# Designing an antibody Fv against a Malassezia protein

The target is the ribosomal protein/NADH dehydrogenase domain-containing protein from Malassezia, or possibly one domain of it.

Target sequence: MPSARELATVLEFLQTGAASRRLPGVKSLQFRVPKKFSDRRDWTLMRRELPRLVYANPALQVDVEHPNDEPPSMQVQFSNMPARTIVFGEKNASDIVRELMTMAQFTEKPASS

Starting Fv, numbered sequentially along each chain: VH: DVQLQESGPGLVKPSQSLSLTCSVTGYSITGVFVLNWIRQFPGNKLEWMGYIDYLGDEAYNPSLKNRVSITRDTSKNQFFLKLNSVTAEDTARYYCTRKGPRDDYWGQGTLVTVSA VL: DIVMTQSQKFMSTSVGDRVSITCKASQNIGNYLAWYQQKPGQSPKLLIYSASNRFTGVPDRFTGSGSGTDFTLTINNMKSEDLADYFCQQYKTDPTTFGAGTKLELK

This is the structural model for those sequences.
């Protein structure tokens, strides 16, 4: 597995779409995912989408755990509302990110438009 | 602020193993980062040795794969280098590094001399 | 392994000069090229990634150019704090590899 591509991939991906990845009101994300990804969804989420989210949100804290034998999920901690959990189930990576961003927008009063 | 500091023995005998620790302060090593070991030989040549990343995955320079391992202890916020069967050609300054979305951090490096 | 060649080991320069440091890759690496600065007694610091993008906090007098196999780091209006070793790194193909470095010295 290429380590050189990992650096280039992280830096290059961070330049694309970063502004659209704002997560207002989100303090931290805790991922509970398998140690080895057998599902392309988990790989895409953890290797492609997560670095973009972190780039767009410099104060965001992220922790990754690998518990045995539980459904993969992400716990979301907010500044001003109770924590929520997104269980991945059959969702693809973009669905999970969209759900997270929808939750984040509810933490602020959106501008009218 | 993030700070990385290498520690370990400065002198290792040939055929023994070299073990180094990188202690990270300021942020957890479980954040979205790639944690590398890079060494610098006399004469300034840099060589990437391997990484462990935020998902616990590892990769190594193929020239070192059978001699090198990188591990981490997330509870102590540390990651480690082990290099087996060292020779005088392994004499170098060893750096731990952290690469992330907005990060380029290097430790100060620790000199390791392999000599009888 | 991809060999990165910095043909000039030393370059003499003066404050205010424009300095160009070259780096050649043994194979096409597209734009997967980084430049590092290393001052005496310090660890390397990232200056440029993706051949031409300045890393956060890097002064705009540092510019990177090139693609494929031939790359250049240019320092405009050289300052005394720019006296350092400069290394290129390819990160297209494992293992990632570095040039041997170019040392900038005062005339």
């Amino acid at each position: 597995m290429p380590s050189a591509r990992e650096l280039a991939t992280v830096l290059e991906f961070l330049q694309t779409g970063a502004a659209s990845r704002r997560l207002p009101g989100v303090k931290s994300l805790q991922f509970r995912v398998p140690k080895k990804f057998s599902d392309r969804r988990d790989w895409t989420l953890m290797r492609r989408e997560l670095p973009r989210l972190v780039y767009a949100n410099p104060a965001l804290q992220v922790d990754v755990e690998h518990p045995n034998d539980e459904p993969p999920s992400m716990q979301v901690q907010f500044s001003n509302m109770p924590a929520r959990t997104i269980v991945f189930g059959e969702k693809n990576a973009s669905d999970i990110v969209r759900e997270l961003m929808t939750m984040a927008q509810f933490t602020e009063k959106p501008a009218s438009s | 602020d993030v700070q990385l500091q290498e520690s370990g023995p400065g002198l290792v005998k040939p055929s023994q193993s070299l073990s180094l620790t990188c202690s990270v302060t300021g942020y957890s090593i479980t954040g979205v980062f790639v944690l590398n070991w890079i060494r610098q030989f006399p004469g300034n040549k840099l060589e990437w040795m391997g990484y462990i990343d935020y998902l616990g995955d590892e990769a190594y320079n193929p020239s070192l794969k059978n001699r090198v391992s990188i591990t981490r202890d997330t509870s102590k916020n540390q990651f480690f280098l082990k290099l087996n069967s060292v020779t005088a050609e392994d004499t170098a300054r060893y750096y731990c590094t952290r690469k992330g979305p907005r990060d380029d951090y290097w430790g100060q490096g620790t000199l390791v001399t392999v000599s009888a | 392994d991809i060999v990165m060649t910095q043909s000039q080991k030393f370059m003499s320069t003066s404050v205010g000069d424009r300095v160009s440091i070259t780096c050649k890759a043994s194979q096409n690496i597209g734009n997967y090229l980084a430049w590092y600065q290393q001052k005496p007694g310090q660890s390397p610091k990232l200056l440029i990634y993706s051949a031409s993008n300045r890393f956060t906090g890097v002064p705009d007098r540092f510019t990177g150019s090139g693609s494929g196999t031939d790359f250049t780091l240019t320092i405009n209006n050289m300052k005394s704090e720019d006296l350092a070793d400069y290394f290129c790194q390819q990160y297209k193909t494992d293992p990632t590899t570095f040039g041997a470095g170019t040392k900038l010295e005062l005339k």

All structures and effects on binding described here come from computer prediction, not measurement.

## Design 1

What does heavy-chain Leu55Asp do to the starting Fv, our first reference?

Prediction: Binding is greatly reduced. Leu55, in CDR-H2, nestles against the target's Phe37, Met46, Arg47 and Val64, and its backbone hydrogen-bonds to His66. The variant cannot be placed reliably, probably because a charged carboxylate suits this largely greasy patch poorly.

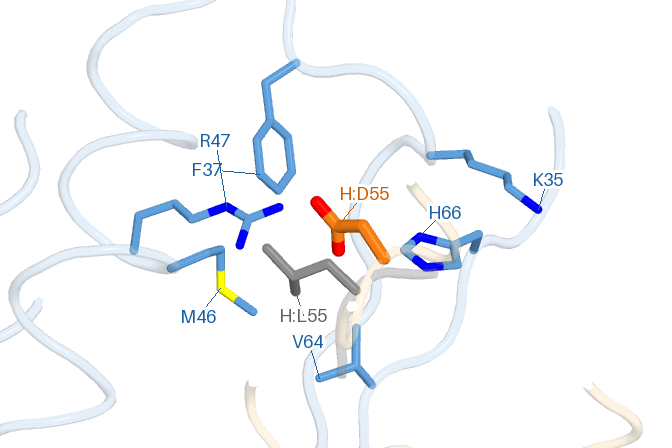
Heavy-chain Leu55Asp overlaid on the reference pose, with the old side chain gray, the new one orange, and target residues including Phe37, Met46 and Arg47 blue. Only one of the repeated predictions is pictured each time, with dashes for its possible hydrogen bonds; the discussion ignores those that don't recur across predictions.

## Design 2

How do heavy-chain Thr30Lys and Val34Thr fare with light-chain Tyr49Val?

Prediction: This Fv is expected to be a stronger binder and becomes the reference, carrying all three mutations forward. In CDR-H1, Lys30 rests against target Asp63, where threonine made a hydrogen bond, and position 34 has no lasting contact before or after. Framework Val49 gives up the tyrosine's contacts with target Leu11 and Gln15.

The pose shifts: heavy-chain Lys99 leaves target Leu7, while light-chain Asp94 gains a salt bridge to target Arg5. That pairing may help, but no single mutation can be credited.

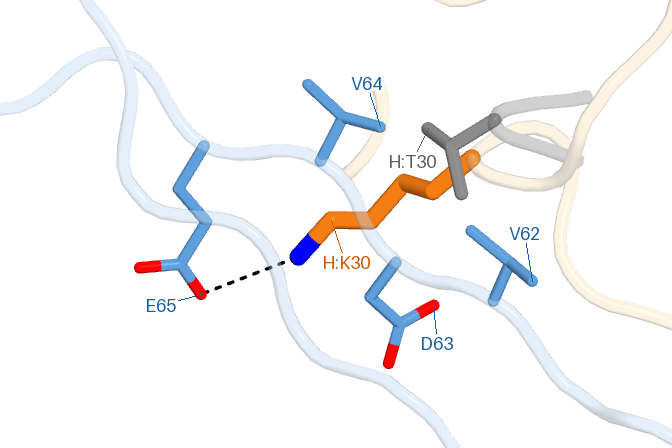
Heavy-chain Thr30Lys beside target Val62, Asp63, Val64 and Glu65.

## Design 3

What happens when heavy-chain Gly31Asp joins light-chain Ser50Asn and Asp94Thr?

Prediction: Binding is sharply reduced, with no dependable pose. In the reference, Gly31 grazes target Val62, Ser50 in CDR-L2 has no stable contact, and Asp94 in CDR-L3 pairs with target Arg5. Removing that charge or crowding position 31 could each be responsible.

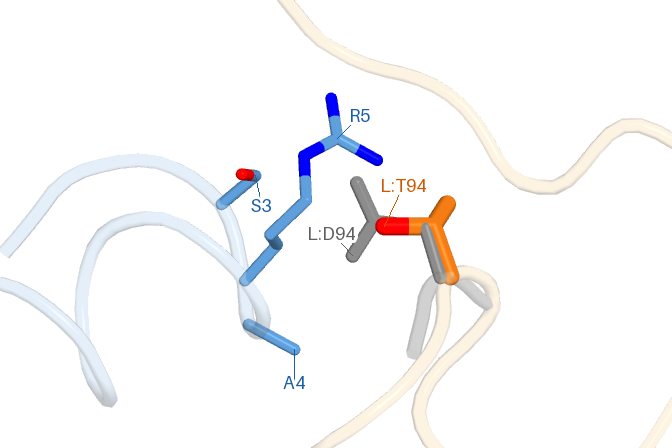
Light-chain Asp94Thr overlaid on the reference pose near target Ser3, Ala4 and Arg5.

## Design 4

What does the extra carbon of heavy-chain Val32Ile do?

Prediction: The variant binds more weakly. Both side chains meet the target's hydrophobic Leu50, Pro51, Val54 and Val62. However, the pose moves and light-chain Asp94 loses its salt bridge to target Arg5, suggesting that valine already fills the available space.

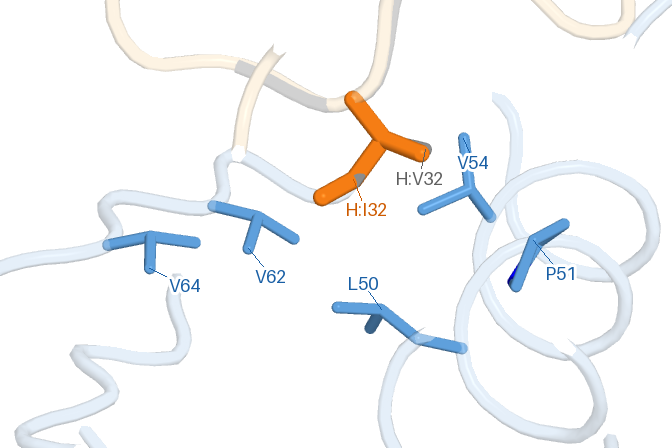
Heavy-chain Val32Ile among target Leu50, Pro51, Val54 and Val62.

## Design 5

How does the Fv respond to heavy-chain Gly100Lys with light-chain Tyr91Asp?

Prediction: A much weaker binder is expected, and its position on the target is uncertain. In the reference, Gly100 in CDR-H3 makes no lasting contact and Tyr91 in CDR-L3 only brushes target Arg5. Such sparse contacts do not explain the result, though two new charges may be hard to accommodate.

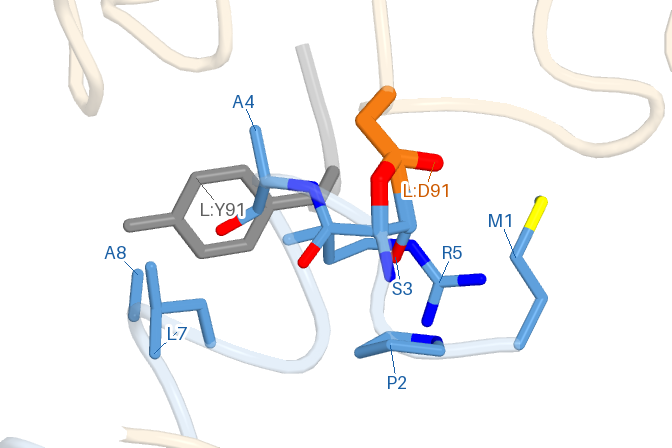
Light-chain Tyr91Asp near target Ala4, Arg5, Leu7 and Ala8.

## Design 6

What follows from heavy-chain Tyr54Thr?

Prediction: Binding falls steeply, and no trustworthy pose emerges. Tyr54, in CDR-H2, hydrogen-bonds to the backbone of target Met46. Threonine also has a hydroxyl, but it lacks the ring and probably the reach.

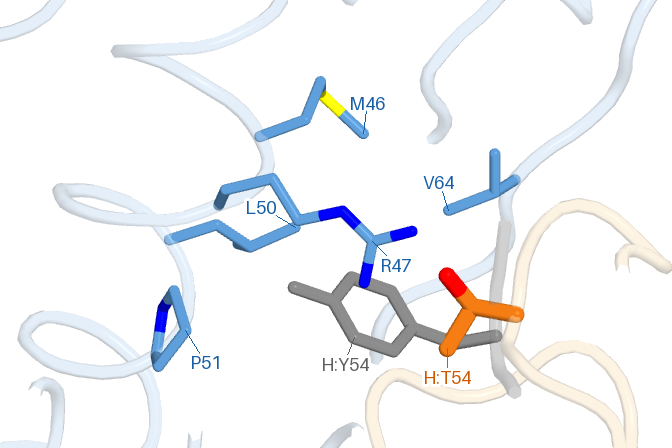
Heavy-chain Tyr54Thr overlaid on the reference pose beside target Met46, Arg47 and Leu50.

## Design 7

What comes of pairing light-chain Tyr32Arg and Tyr91Phe?

Prediction: Binding is improved, and both mutations enter the new reference. In CDR-L1, Arg32 lightly touches target Glu12, where Tyr32 had no lasting contact. Phe91 exchanges a glancing contact with target Arg5 for packing against Ala8. Light-chain Asn31 also gains a hydrogen bond to target Glu12, and light-chain Val49 reaches target Leu11.

A positive charge near glutamate and a nonpolar ring against alanine both make chemical sense, but their contributions cannot be separated.

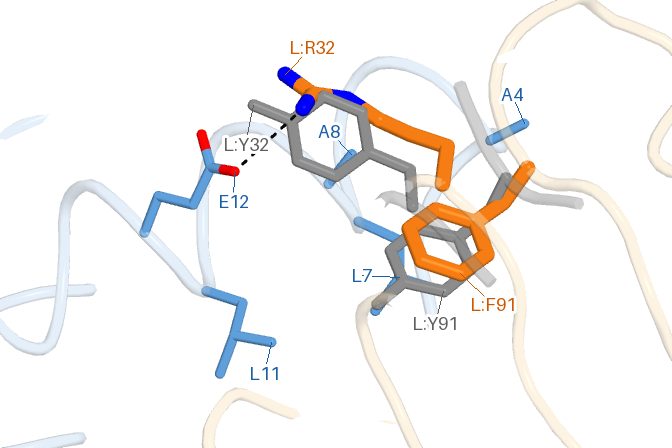
Light-chain Tyr91Phe and Tyr32Arg facing target Ala8, Leu11 and Glu12.

## Design 8

How does heavy-chain Tyr54His compare with the reference?

Prediction: The Fv binds more weakly. Histidine keeps the hydrogen bond to the target's Met46 backbone, so the contacts do not explain the loss. Tyrosine's larger ring or its bonding geometry may matter too.

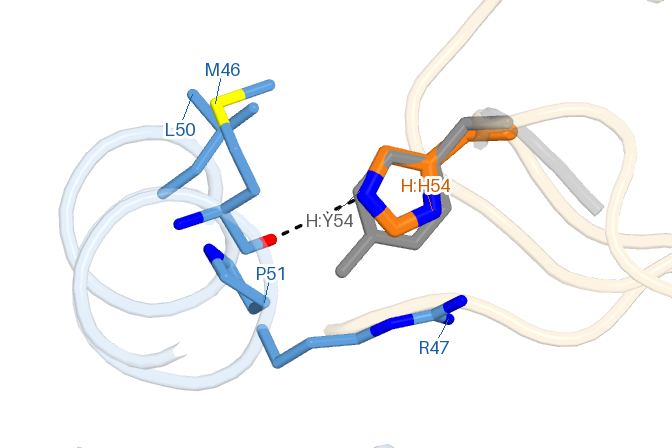
Heavy-chain Tyr54His near target Met46, Arg47, Leu50 and Pro51.

## Design 9

What is the effect of heavy-chain Gly56Leu?

Prediction: The Fv binds far more tightly and becomes the reference. Gly56, in CDR-H2, only skims target Lys35, whereas leucine lies against both Lys35 and His66. Although these residues are polar, the lysine's carbon chain and the histidine's ring offer surfaces that leucine can cover.

Heavy-chain Leu55 loses touch with target Val64, but backbone hydrogen bonds appear from heavy-chain Lys30 to target Val64 and from heavy-chain Tyr54 to target His66. Leucine thus seems to seat both loops more firmly along the target's strand.

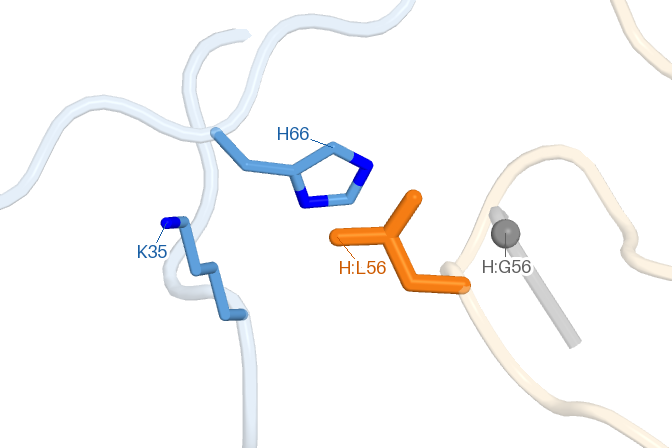
Heavy-chain Gly56Leu beside target Lys35 and His66.

## Design 10

What happens with heavy-chain Gly31Met?

Prediction: Binding is markedly reduced. Glycine grazes target Val62, and methionine adds only faint contacts with Leu60 and Gln61. Meanwhile, heavy-chain Lys30 loses both its backbone bond to target Val64 and the salt bridge it makes to Glu65 in the reference. Heavy-chain Tyr54 lets go of target His66. The added side chain probably disturbs the loop's fit against the strand.

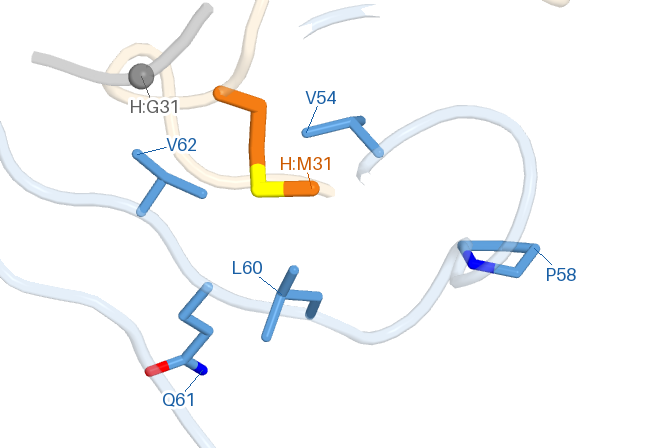
Heavy-chain Gly31Met near target Leu60, Gln61 and Val62.

## Design 11

How do heavy-chain Arg102Ile and light-chain Asn53Met fare together?

Prediction: Binding is essentially unchanged, so the reference stays. In CDR-H3, Ile102 keeps arginine's packing against target Tyr55 and Pro58 but drops its hydrogen bond to the Tyr55 backbone. In CDR-L2, Asn53 sat against target Leu11, while methionine only brushes Leu11 and Gln15. New contacts from heavy-chain Thr34 to target Ser3, and from light-chain Phe91 to target Ala4 and Ala8, may offset these losses.

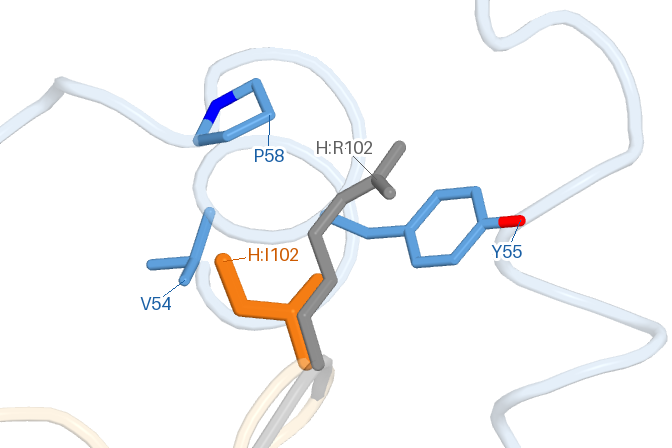
Heavy-chain Arg102Ile beside target Val54, Tyr55 and Pro58.

## Design 12

What does heavy-chain Tyr54Met do?

Prediction: This variant is expected to be a far weaker binder. Methionine meets target Leu50 and Val64 and keeps the backbone bond to His66, but the hydrogen bond to Met46 disappears. Light-chain Asn53 also leaves target Leu11. Hydrophobic contact alone apparently cannot replace a ring that also donates a hydrogen bond.

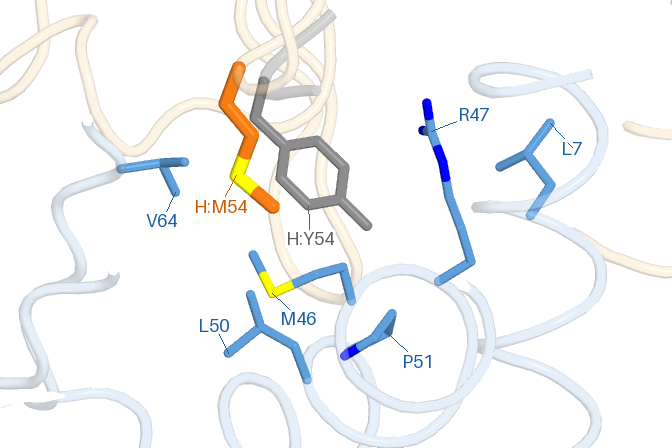
Heavy-chain Tyr54Met among target Met46, Leu50 and Val64.

## Design 13

What results from heavy-chain Gly31Ala and Tyr54Lys with light-chain Ser50Arg?

Prediction: Binding is greatly reduced, and the complex cannot be modelled with confidence. In the reference, Gly31 skims target Val62, Tyr54 bonds to target Met46 and His66, and Ser50 hydrogen-bonds to the backbone of target Thr9. Designs 6, 8 and 12 make losing the tyrosine a likely cause, though the other mutations may contribute.

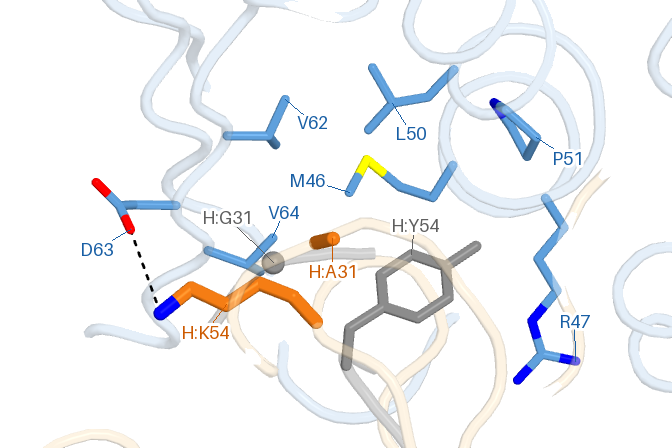
Heavy-chain Tyr54Lys and Gly31Ala near target Met46, Leu50, Val62 and Val64.

## Design 14

Where do heavy-chain Tyr27Trp, Gly31Ser and Pro101Ala leave the Fv?

Prediction: It binds more weakly. In CDR-H1, Trp27 loses tyrosine's hydrogen bond to the target's Leu60 backbone and its contact with Gln61, while Ser31 gains a hydrogen bond to the Val62 backbone. Pro101, in CDR-H3, fits against target Leu7, Leu14, Pro51, Val54 and Tyr55, of which alanine retains only Tyr55. Heavy-chain Val32 also leaves target Pro51. The lost packing plausibly outweighs the new bond, but no mutation is isolated.

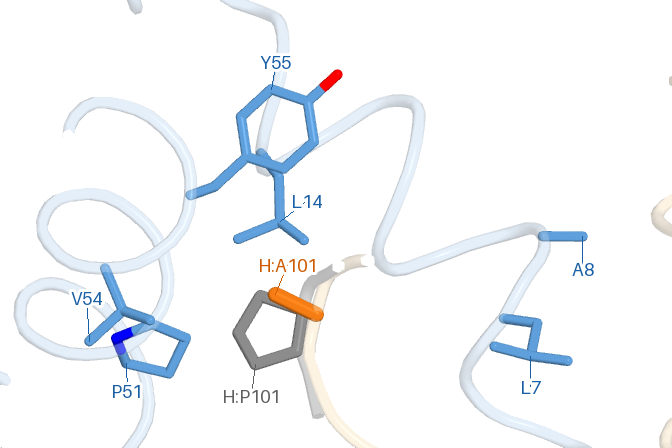
Heavy-chain Pro101Ala facing target Leu7, Leu14, Pro51, Val54 and Tyr55.

## Design 15

How does heavy-chain Lys30Tyr affect binding?

Prediction: A much weaker binder is expected. Tyrosine still rests against target Asp63, but the salt bridge to Glu65 and the backbone bond to Val64 are gone. Heavy-chain Tyr54 loses its bond to target His66, and heavy-chain Leu56 leaves target Lys35.

Heavy-chain Gly31, Tyr54 and Leu55 gain contacts with target Val62, Leu50 and Val64, respectively, apparently without compensating. Lysine's positive charge probably suits this acidic stretch better than a neutral ring.

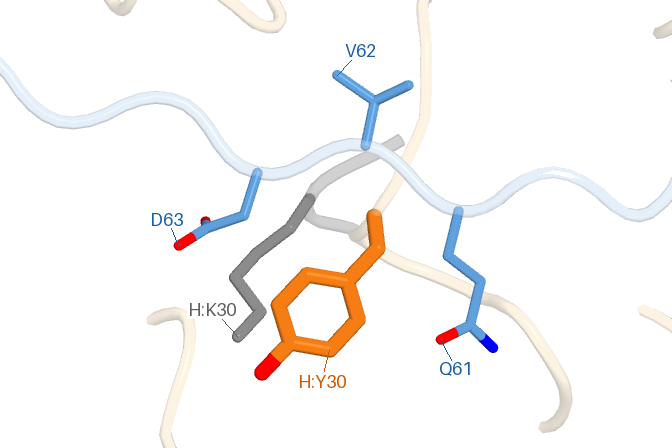
Heavy-chain Lys30Tyr near target Gln61, Val62 and Asp63, with the reference binder overlaid on the new pose.

## What this target wants

Design 9 is the best overall and is predicted to bind far more tightly than the starting Fv. It carries heavy-chain Thr30Lys, Val34Thr and Gly56Leu, with light-chain Tyr32Arg, Tyr49Val and Tyr91Phe.

Final sequence: VH: DVQLQESGPGLVKPSQSLSLTCSVTGYSIKGVFTLNWIRQFPGNKLEWMGYIDYLLDEAYNPSLKNRVSITRDTSKNQFFLKLNSVTAEDTARYYCTRKGPRDDYWGQGTLVTVSA VL: DIVMTQSQKFMSTSVGDRVSITCKASQNIGNRLAWYQQKPGQSPKLLIVSASNRFTGVPDRFTGSGSGTDFTLTINNMKSEDLADYFCQQFKTDPTTFGAGTKLELK

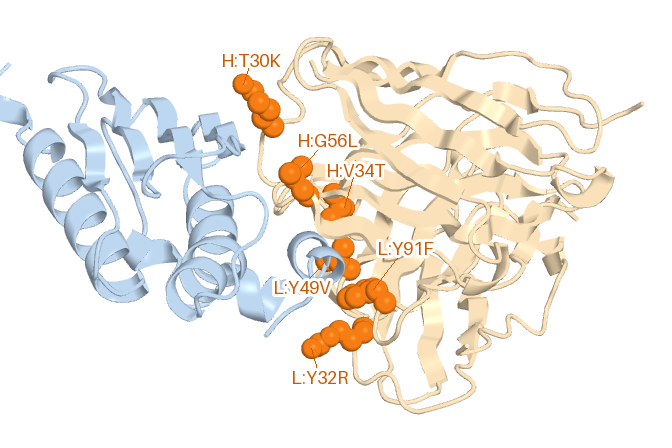
The final complex, with the target pale blue, the binder pale orange and the side chains that differ from the start shown as orange spheres.

On the heavy chain, the predictions favor Lys30 beside target Asp63 and Glu65, a compact Gly31, and a modestly sized hydrophobic Val32 against target Leu50, Pro51 and Val54. In CDR-H2 they favor Tyr54 for its ring and its bond to target Met46, Leu55 for the nonpolar patch around target Phe37, and Leu56 over target Lys35 and His66. Heavy-chain Tyr27, Pro101 and the Asp53 and Asp57 salt bridges to target Arg47 also support the modelled interface, although none was tested alone.

On the light chain, the evidence comes from combined mutations. It favors complementary charges, with Arg32 pairing with target Glu6 in the final pose and Asp94 with target Arg5. It also favors a nonpolar ring at position 91, which ends up against target Arg5 and Thr9.

The predictions argue against bulk at heavy-chain positions 31 and 32, a negative charge at 55, an aromatic replacement for Lys30, and every tested substitute for Tyr54. New contacts seem to help little when they cost the backbone hydrogen bonds to target Val64 and His66.